# Remodelling a minibinder against a Paenibacillus DUF7669 protein

The target was a DUF7669 domain-containing protein from Paenibacillus, and the sequence used may represent just one domain of it.

Target sequence: MKSTCRDELLHATRSIVKAKGENRFTPKEAVEYMQRNNTNYAESTIRTHIVSKCCANVNRHHVKVFNDYERIGDGYYKVINL

The starting design was a minibinder of 87 residues: MSERERRRLLRELERIRREFLRYVRRLRARGIKPTEEGYSPRPPSDPEKFALFMADVVEYHDSAEAVYLLMRYSDTLEELRELERAQ

Backbone model:
């Protein structure tokens, strides 16, 4: 079964916040992590997932979303389910 | 047939780009910086780079309009990537 961008991103963001000891990350950190791990996903795809498709508290005209991240301001996000 | 689909996707990207730039112009008219680094004098022409610019704006602002346009642009761009991979 193939991993999705959402799944790869969850692994990346969980790894980042665990290593930092602080539940906050930036989209840039997630992109850099996934690129170091040879992701096939484009940067724009990764960043779009974080800021929209996978962000629980973004107002997006009732488009279906995944509740993976919460926007906490100043370009920072947190992982909802560690 | 795939050339017709490619042109359709490029027109859609251009339509969304124009809508997004209208949004950015409204921000600028209100004296609001579109990104943390401020105003870019020339938005990128390349769709991949433009998507990154859109993401910069979305990350800096919590705007339903900007998020919606980014989602549409990203979906359209992915369709184009898939079409180009099939060539």
């Amino acid at each position: 079964m193939k991993s999705t961008c959402r799944d790869e991103l969850l692994h990346a963001t969980r790894s980042i916040v665990k290593a930092k000891g602080e539940n906050r990350f930036t989209p840039k950190e997630a992109v850099e992590y996934m690129q170091r791990n040879n992701t096939n996903y484009a940067e724009s795809t990764i960043r779009t997932h974080i800021v929209s498709k996978c962000c629980a508290n973004v107002n997006r005209h009732h488009v279906k979303v995944f509740n993976d991240y919460e926007r906490i301001g100043d370009g920072y996000y947190k992982v909802i389910n560690l | 047939m795939s050339e017709r689909e490619r042109r359709r996707l490029l027109r859609e990207l251009e339509r969304i780009r124009r809508e997004f730039l209208r949004y950015v112009r409204r921000l600028r008219a209100r004296g609001i910086k579109p990104t943390e680094e401020g105003y870019s004098p020339r938005p990128p022409s390349d769709p991949e780079k433009f998507a990154l610019f859109m993401a910069d704006v979305v990350e800096y602002h919590d705007s339903a309009e900007a998020v919606y346009l980014l989602m549409r642009y990203s979906d359209t761009l992915e369709e184009l990537r898939e079409l180009e991979r099939a060539q």

The site centered on a helical stretch of the target, where Glu43, Ser44, Thr45, Arg47, Thr48, Val51, Ser52 and Lys53 offered a mixture of charges, hydroxyls and small nonpolar surfaces. Around it lay the target's Pro27, a loop running through Val58, Asn59 and Val63, and a strand carrying Arg71. The binder met this surface with its second and third helices and the loop between them.

All structures and binding effects described here were computed, and none was measured. In each round, a script made swaps in the best design so far, the incumbent, and the result was compared with it.

## Round 1: Positions 60 and 64

Changing tyrosine 60 to arginine and alanine 64 to glycine was strongly favored by the calculation, and both swaps entered the incumbent. Position 60, in the second helix, only grazed target Arg71 before and after. At the start of the third helix, Gly64 gave up most of the alanine's packing on target Asn59, while binder Tyr68 gained contact with target His62. These modest shifts did not explain so large a gain, and neither swap could be credited alone.

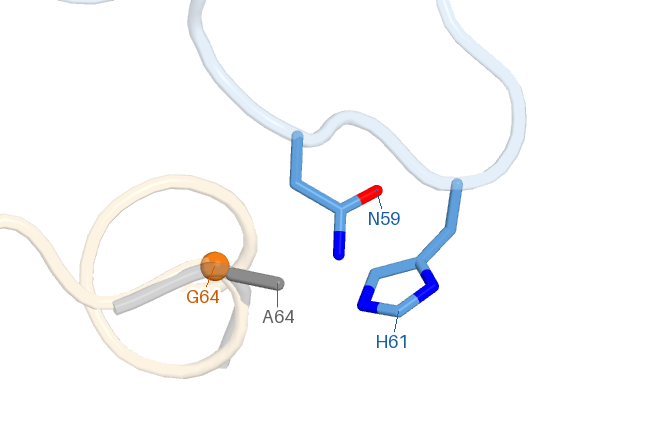
Alanine 64 to glycine near target Asn59 and His61, with the old side chain in gray, the new one in orange and target residues in blue. Here and below, any dashes link polar atoms that lie close in one sampled model; only those that persist from model to model count as bonds in the text.

## Round 2: Positions 58 and 60

With valine 58 to tyrosine and arginine 60 to histidine, the design came out far behind in the prediction. Tyr58 still lay against target Val51, but His60 had no stable partner. Binder Ala55 also lost its packing on target Arg47, and binder Glu59 its packing on target Pro27. The bulky ring may have displaced the second helix, though the histidine could have contributed.

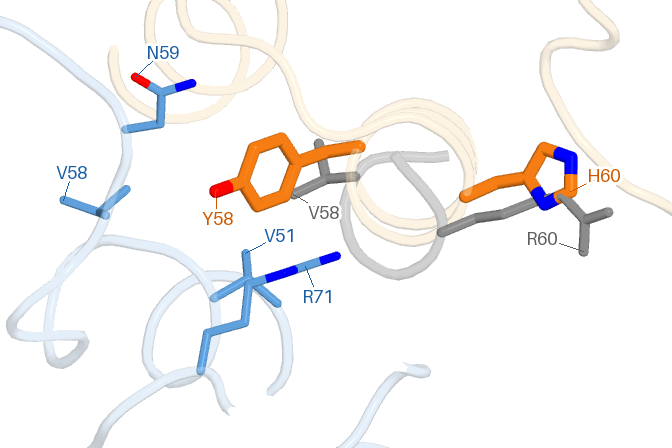
Valine 58 to tyrosine and arginine 60 to histidine, with target Val51, Val58, Asn59 and Arg71.

## Round 3: Positions 52 and 68

Leucine 52 to asparagine, paired with tyrosine 68 to leucine, left the prediction about level, so the incumbent stayed. In the second helix, Asn52 kept the leucine's contacts with target Glu43 and Ser44 and hydrogen-bonded to the Ser44 backbone. Leu68 merely brushed target Val63, whereas the tyrosine had rested on target His61 and His62 and hydrogen-bonded to the latter. Either both swaps were tolerated or their effects cancelled.

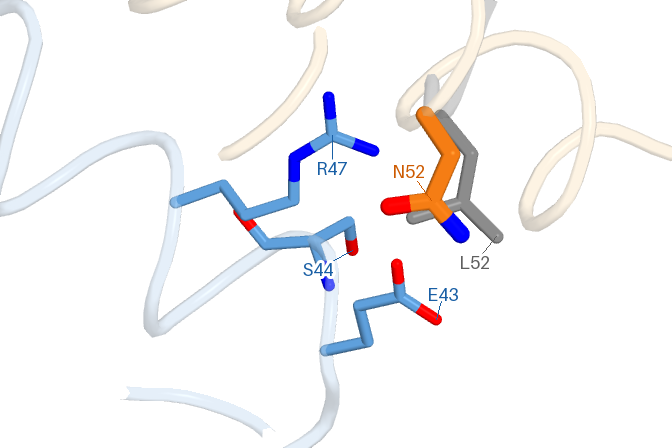
Leucine 52 to asparagine beside target Glu43, Ser44 and Arg47.

## Round 4: Positions 71 and 74

The calculation disfavored methionine 71 to isoleucine together with serine 74 to valine, both in the third helix. Ile71 kept target Ser52 and Val63 but exchanged target Arg60 for Lys53. Val74 extended the serine's contact with target Thr48 to Ser44 and Thr45. Contacts grew around that end of the site, but binder Glu59 left target Pro27 and binder Asp62 stopped packing on target Arg71. The branched side chains may have tilted the binder.

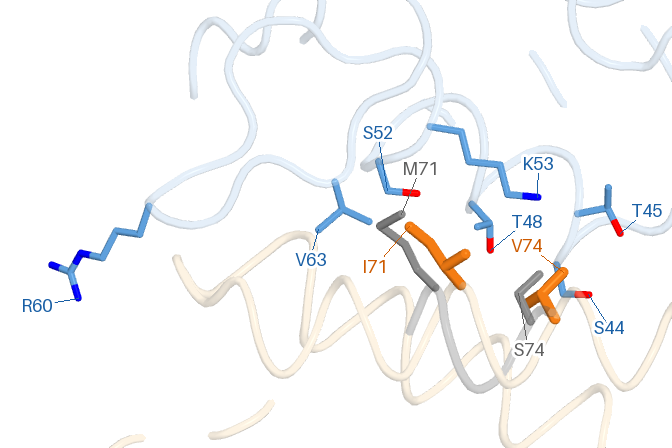
Methionine 71 to isoleucine and serine 74 to valine, with target residues including Thr48, Ser52, Lys53 and Val63.

## Round 5: Position 61

Swapping histidine 61 to threonine put the design behind in the prediction. Both residues, in the binder's connecting loop, made only glancing contact with target Arg71, so the interface offered no explanation. Threonine branches close to the backbone and may have suited the loop's shape less well.

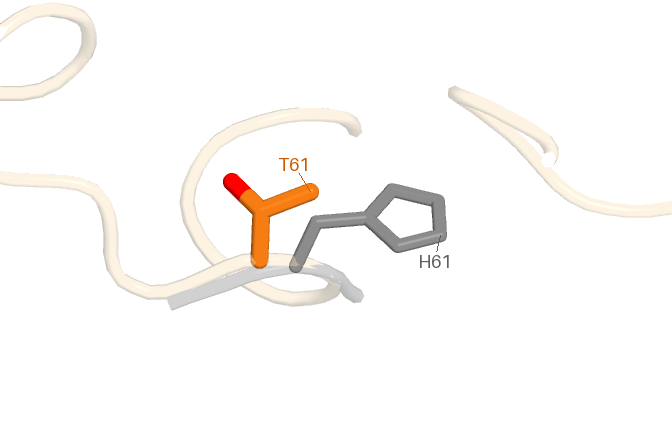
Histidine 61 to threonine, with no target residue close enough to be drawn.

## Round 6: Positions 48 and 52

Glutamate 48 to alanine plus leucine 52 to phenylalanine was heavily disfavored by the calculation. The binder could no longer be placed reliably, so new contacts could not be read. In the incumbent, Glu48 hydrogen-bonded to target Ser44, and Leu52 lay against target Glu43 and Ser44. Removing the hydrogen-bond acceptor or adding a rigid ring could each have unsettled this end of the second helix.

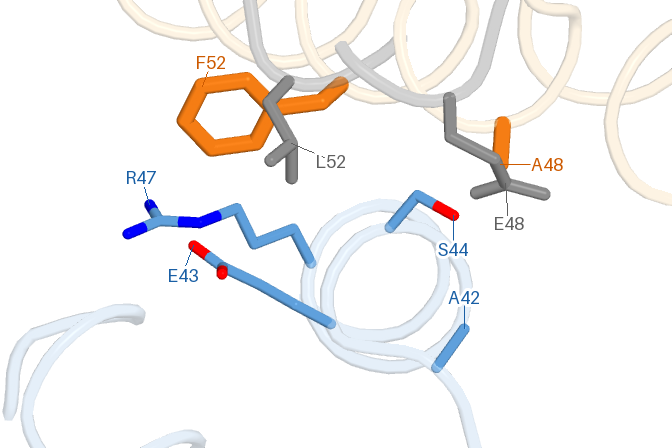
Leucine 52 to phenylalanine and glutamate 48 to alanine, with target Ala42, Glu43, Ser44 and Arg47.

## Round 7: Positions 55 and 70

A design carrying alanine 55 to glutamine and leucine 70 to serine fell far behind in the prediction. Its position on the target was also uncertain. Ala55 had sat against target Arg47, and Leu70, in the third helix, against target Thr48. Glutamine may have crowded the first contact, or serine may have left a gap at the second.

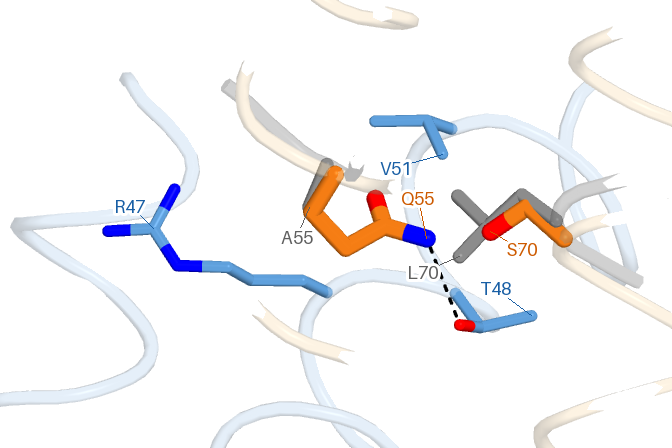
Alanine 55 to glutamine and leucine 70 to serine near target Arg47, Thr48 and Val51.

## Round 8: Positions 56 and 62

Aspartate 56 to threonine and aspartate 62 to glycine were jointly disfavored by the calculation. Binder Asp56 had formed a salt bridge with target Arg47, and the loop's Asp62 one with target Arg71. Thr56 found no lasting partner, and Gly62 only skimmed target Val58 and Arg71. Binder Arg60 gained a backbone hydrogen bond to target Arg71, but this apparently could not replace the charge pairing.

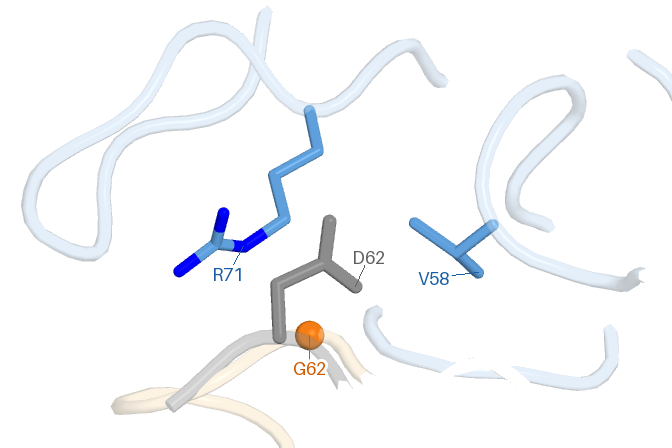
Aspartate 62 to glycine beside target Val58 and Arg71.

## Round 9: Position 51

On its own, alanine 51 to glycine came out far behind in the prediction. The alanine had only a faint contact with target Ser44, and glycine had no consistent one, which seemed too little to explain the loss. Alanine supports helices whereas glycine loosens them, so the cost may have arisen within the binder's second helix.

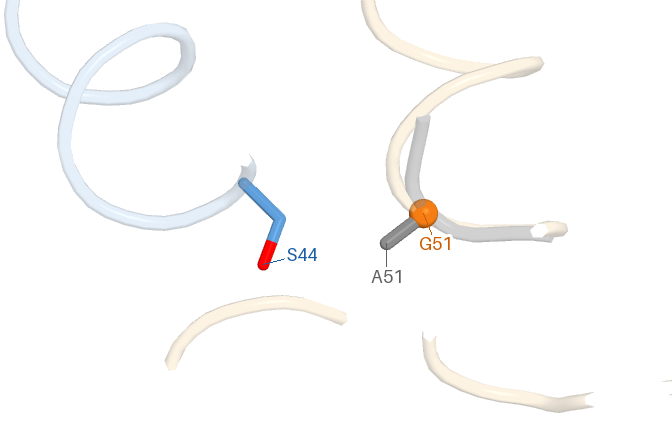
Alanine 51 to glycine near target Ser44.

## Round 10: Position 70

The calculation was essentially indifferent to leucine 70 to isoleucine, and the swap was not kept. Ile70 retained the packing on target Thr48 and reached Val51 as well. Binder Ser74 gained a hydrogen bond to target Thr48, while binder Tyr68 lost its packing on target His62. An aliphatic side chain of the same size seemed to serve equally well.

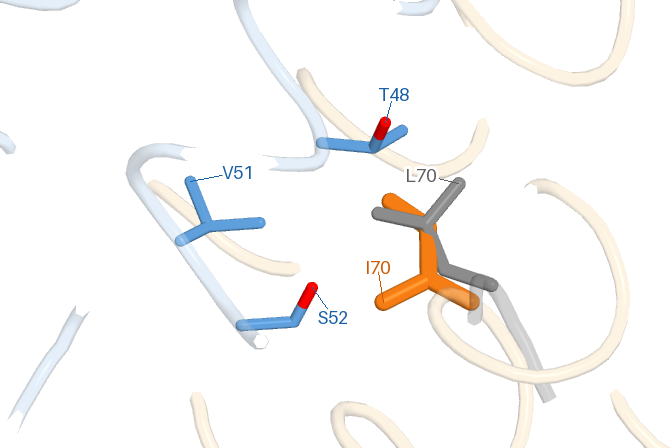
Leucine 70 to isoleucine with target Thr48, Val51 and Ser52.

## Round 11: Position 58

Valine 58 to glutamine finished behind the incumbent in the prediction. Gln58 still met target Val51 and made a backbone hydrogen bond to target Arg71. Binder Asp62 gained packing on target Val58, and binder Tyr68 lost it on target His62. A compact hydrocarbon probably suited the nonpolar face of target Val51 better than a longer, polar side chain.

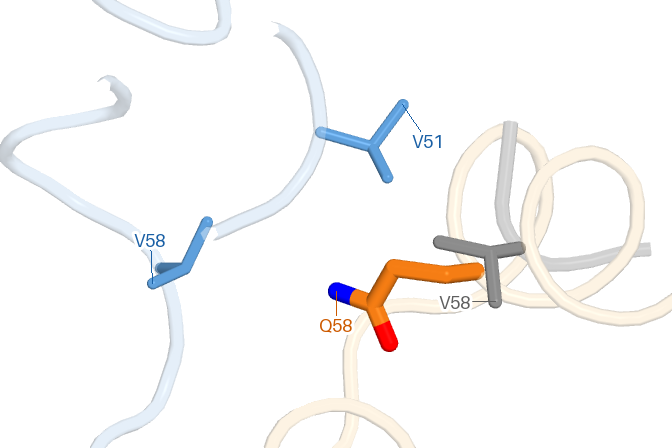
Valine 58 to glutamine in the binder, beside the target's Val51 and Val58.

## Round 12: Position 67

Valine 67 to alanine came out ahead in the prediction and was carried into the incumbent. In the third helix, the valine had packed on target Ser52 and Val58, whereas Ala67 made a backbone hydrogen bond to Ser52. Binder Glu48 gained a bond to the backbone of target Ser44, although binder Met71 left target Ser52 and binder Arg81 lost its bond to Ser44. The smaller residue may have let the helix settle closer, and alanine also suits helices better than valine does.

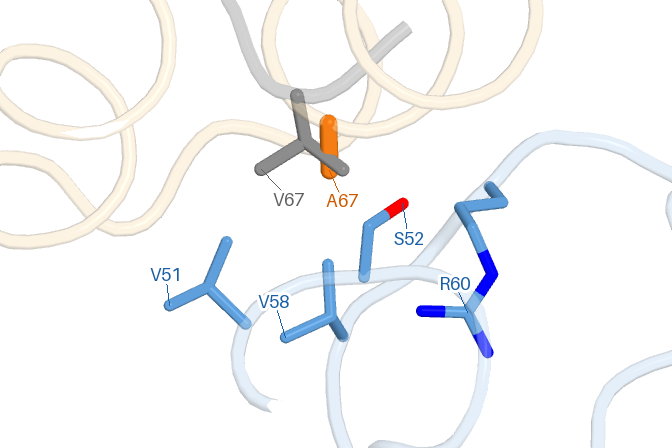
Valine 67 to alanine with target Val51, Ser52, Val58 and Arg60.

## Round 13: Position 68

Tyrosine 68 to valine made no appreciable difference to the prediction, and the tyrosine stayed. It had by now been resting on target Val63, while the valine met target Arg60. Binder Glu59 lost its packing on target Val51, and binder Arg81 its bond to target Thr45. Together with round 3, this suggested that position 68 did not need an aromatic ring.

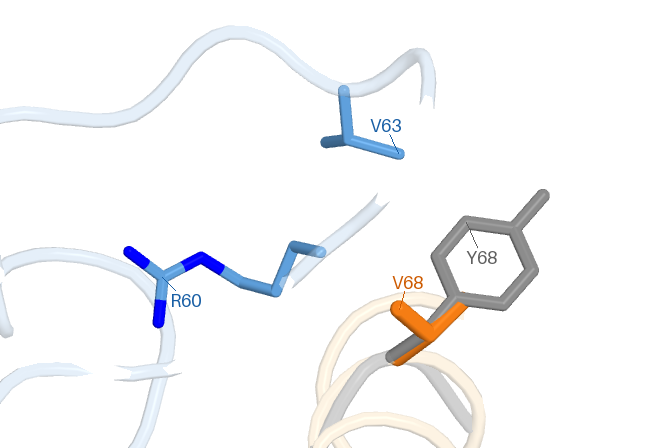
Tyrosine 68 to valine near target Arg60 and Val63.

## Round 14: Positions 64 and 81

The combination of glycine 64 to leucine and arginine 81 to tyrosine was disfavored by the calculation. Where glycine had lightly touched target Val58 and Asn59, Leu64 pressed on target Asn57. Farther along the third helix, Tyr81 did not replace the arginine's hydrogen bond to target Thr45. Both backbone bonds gained in round 12 also vanished. Leucine may have propped the helix away, but its effect could not be separated from the tyrosine's.

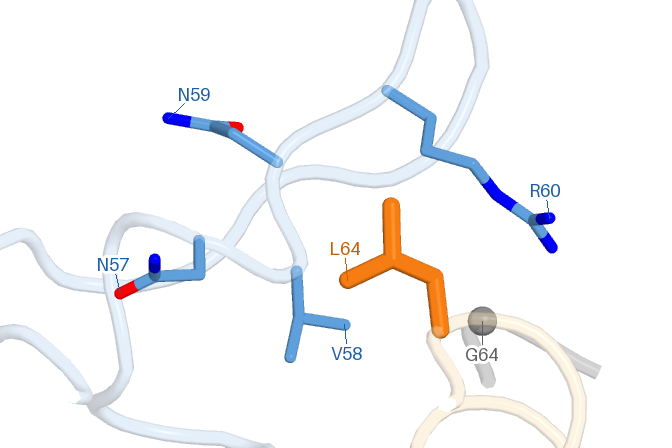
Glycine 64 to leucine with target Asn57, Val58, Asn59 and Arg60.

## Round 15: Position 52

Made alone, leucine 52 to phenylalanine landed far behind in the prediction. The ring contacted target Glu43 and Ser44 just as leucine had, but binder Glu48 lost its bond to the Ser44 backbone. Since asparagine had appeared tolerable here, size and shape probably mattered more than hydrophobicity. This swap might by itself have accounted for the outcome of round 6.

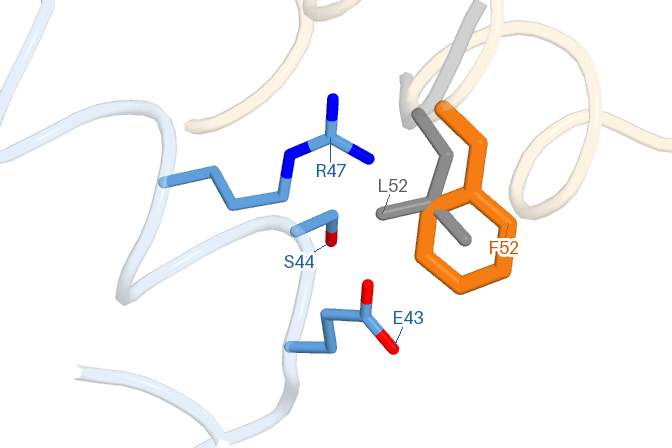
Leucine 52 to phenylalanine beside target Glu43, Ser44 and Arg47.

## Round 16: Position 70

The calculation strongly disfavored leucine 70 to tyrosine. Leucine had rested on target Thr48, while Tyr70 spread across target Arg47, Thr48 and Val51 and hydrogen-bonded to the backbone of Ser44 and Thr48. Meanwhile, binder Glu48 lost its hydrogen bonds to target Ser44. The ring seemed to win its contacts by intruding on an arrangement that already fitted.

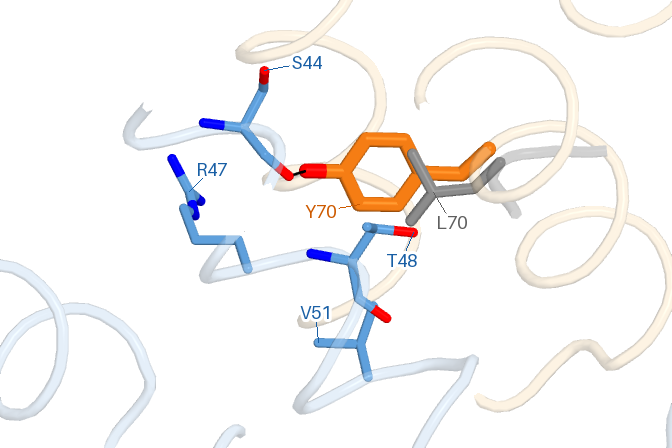
Leucine 70 to tyrosine with target Ser44, Arg47, Thr48 and Val51.

## Round 17: Position 62

With aspartate 62 to tryptophan, the design dropped far behind in the prediction. Aspartate had lain against target Arg71. Trp62 kept that contact, added target Asn57 and Val58, and hydrogen-bonded to the backbone of target Val51. However, binder Val58 lost its backbone bond to target Arg71, and binder Glu48 its bonds to target Ser44. The indole probably shifted the binder, besides removing a negative charge beside an arginine.

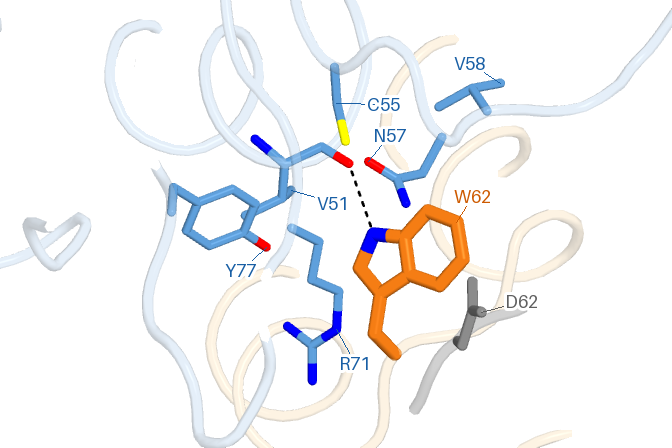
Aspartate 62 to tryptophan with target residues including Val51, Asn57, Val58 and Arg71.

## Round 18: Positions 56 and 71

Aspartate 56 to glutamate, along with methionine 71 to phenylalanine, came out behind in the prediction. Despite keeping the charge, Glu56 did not preserve the salt bridge to target Arg47. Phe71 held the methionine's contact with target Lys53 but lost Val63, and binder Glu48 lost its bond to the backbone of target Ser44. The aspartate's length, the methionine's flexibility or both may have mattered.

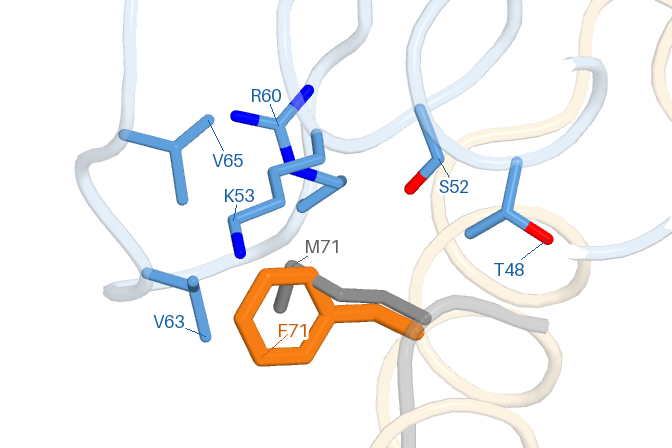
Methionine 71 to phenylalanine with target residues including Ser52, Lys53 and Val63.

## Round 19: Position 61

Histidine 61 to asparagine ran about even with the incumbent in the prediction and was not adopted. Like histidine, asparagine only grazed target Arg71. Neither has threonine's branch next to the backbone, which fitted the idea that loop shape mattered here more than target contact.

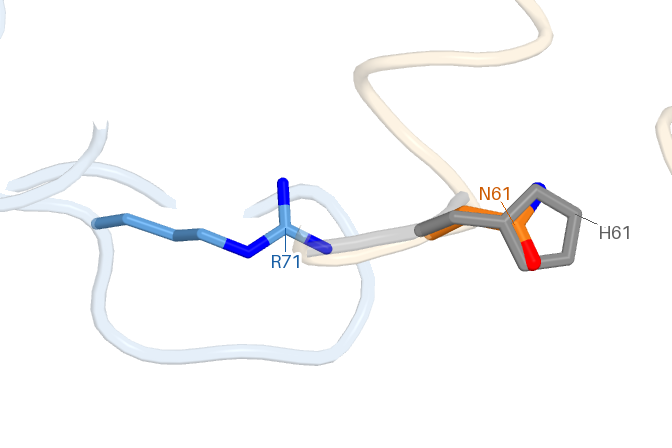
Histidine 61 to asparagine near target Arg71.

## The final design

The best design was the incumbent from round 12, carrying tyrosine 60 to arginine, alanine 64 to glycine and valine 67 to alanine. It came out far ahead of the start in the prediction, with a confidently modelled interface.

Final sequence: MSERERRRLLRELERIRREFLRYVRRLRARGIKPTEEGYSPRPPSDPEKFALFMADVVERHDSGEAAYLLMRYSDTLEELRELERAQ

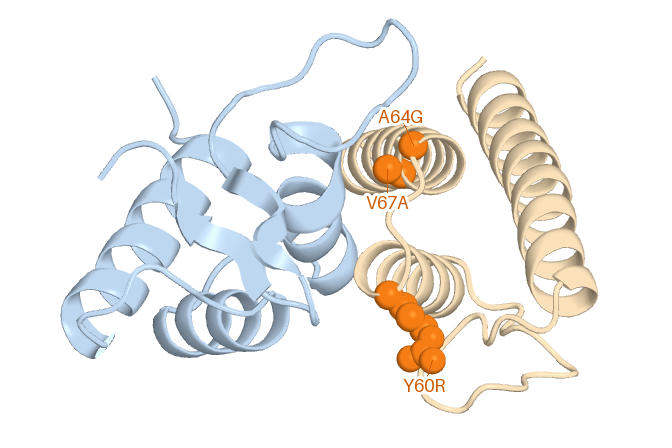
The final complex, with the target in pale blue, the binder in pale orange and the side chains that differ from the start as orange spheres.

## What this target wants from a binder

The predictions favored acidic side chains facing the target's basic ones. Binder Asp56 and Glu59 paired with target Arg47, Asp62 lay beside target Arg71, and Asp75 paired with target Lys53. At the polar end of the site, binder Glu48 bonded to target Ser44, and binder Arg81 to target Thr45. Glu59 and Asp75 were never varied, and swaps at 48, 56 and 81 always came with another, so their roles rested largely on modelled contacts.

For packing, the calculation preferred compact binder residues: leucine or perhaps asparagine at 52, valine at 58 against target Val51, leucine or isoleucine at 70 against target Thr48, and alanine at 67 beside target Ser52. Ala55, Met71 and Ser74 completed this surface, and no paired swap involving them helped. Arg60 and Gly64 were favored as a pair, while position 68 was permissive and 61 accepted histidine or asparagine.

The predictions argued against glycine at binder position 51, glutamine at 58 and threonine at 61. Above all, they disfavored large aromatics at 52, 62 and 70, where even added contacts coincided with weaker predicted binding and the loss of hydrogen bonding to target Ser44.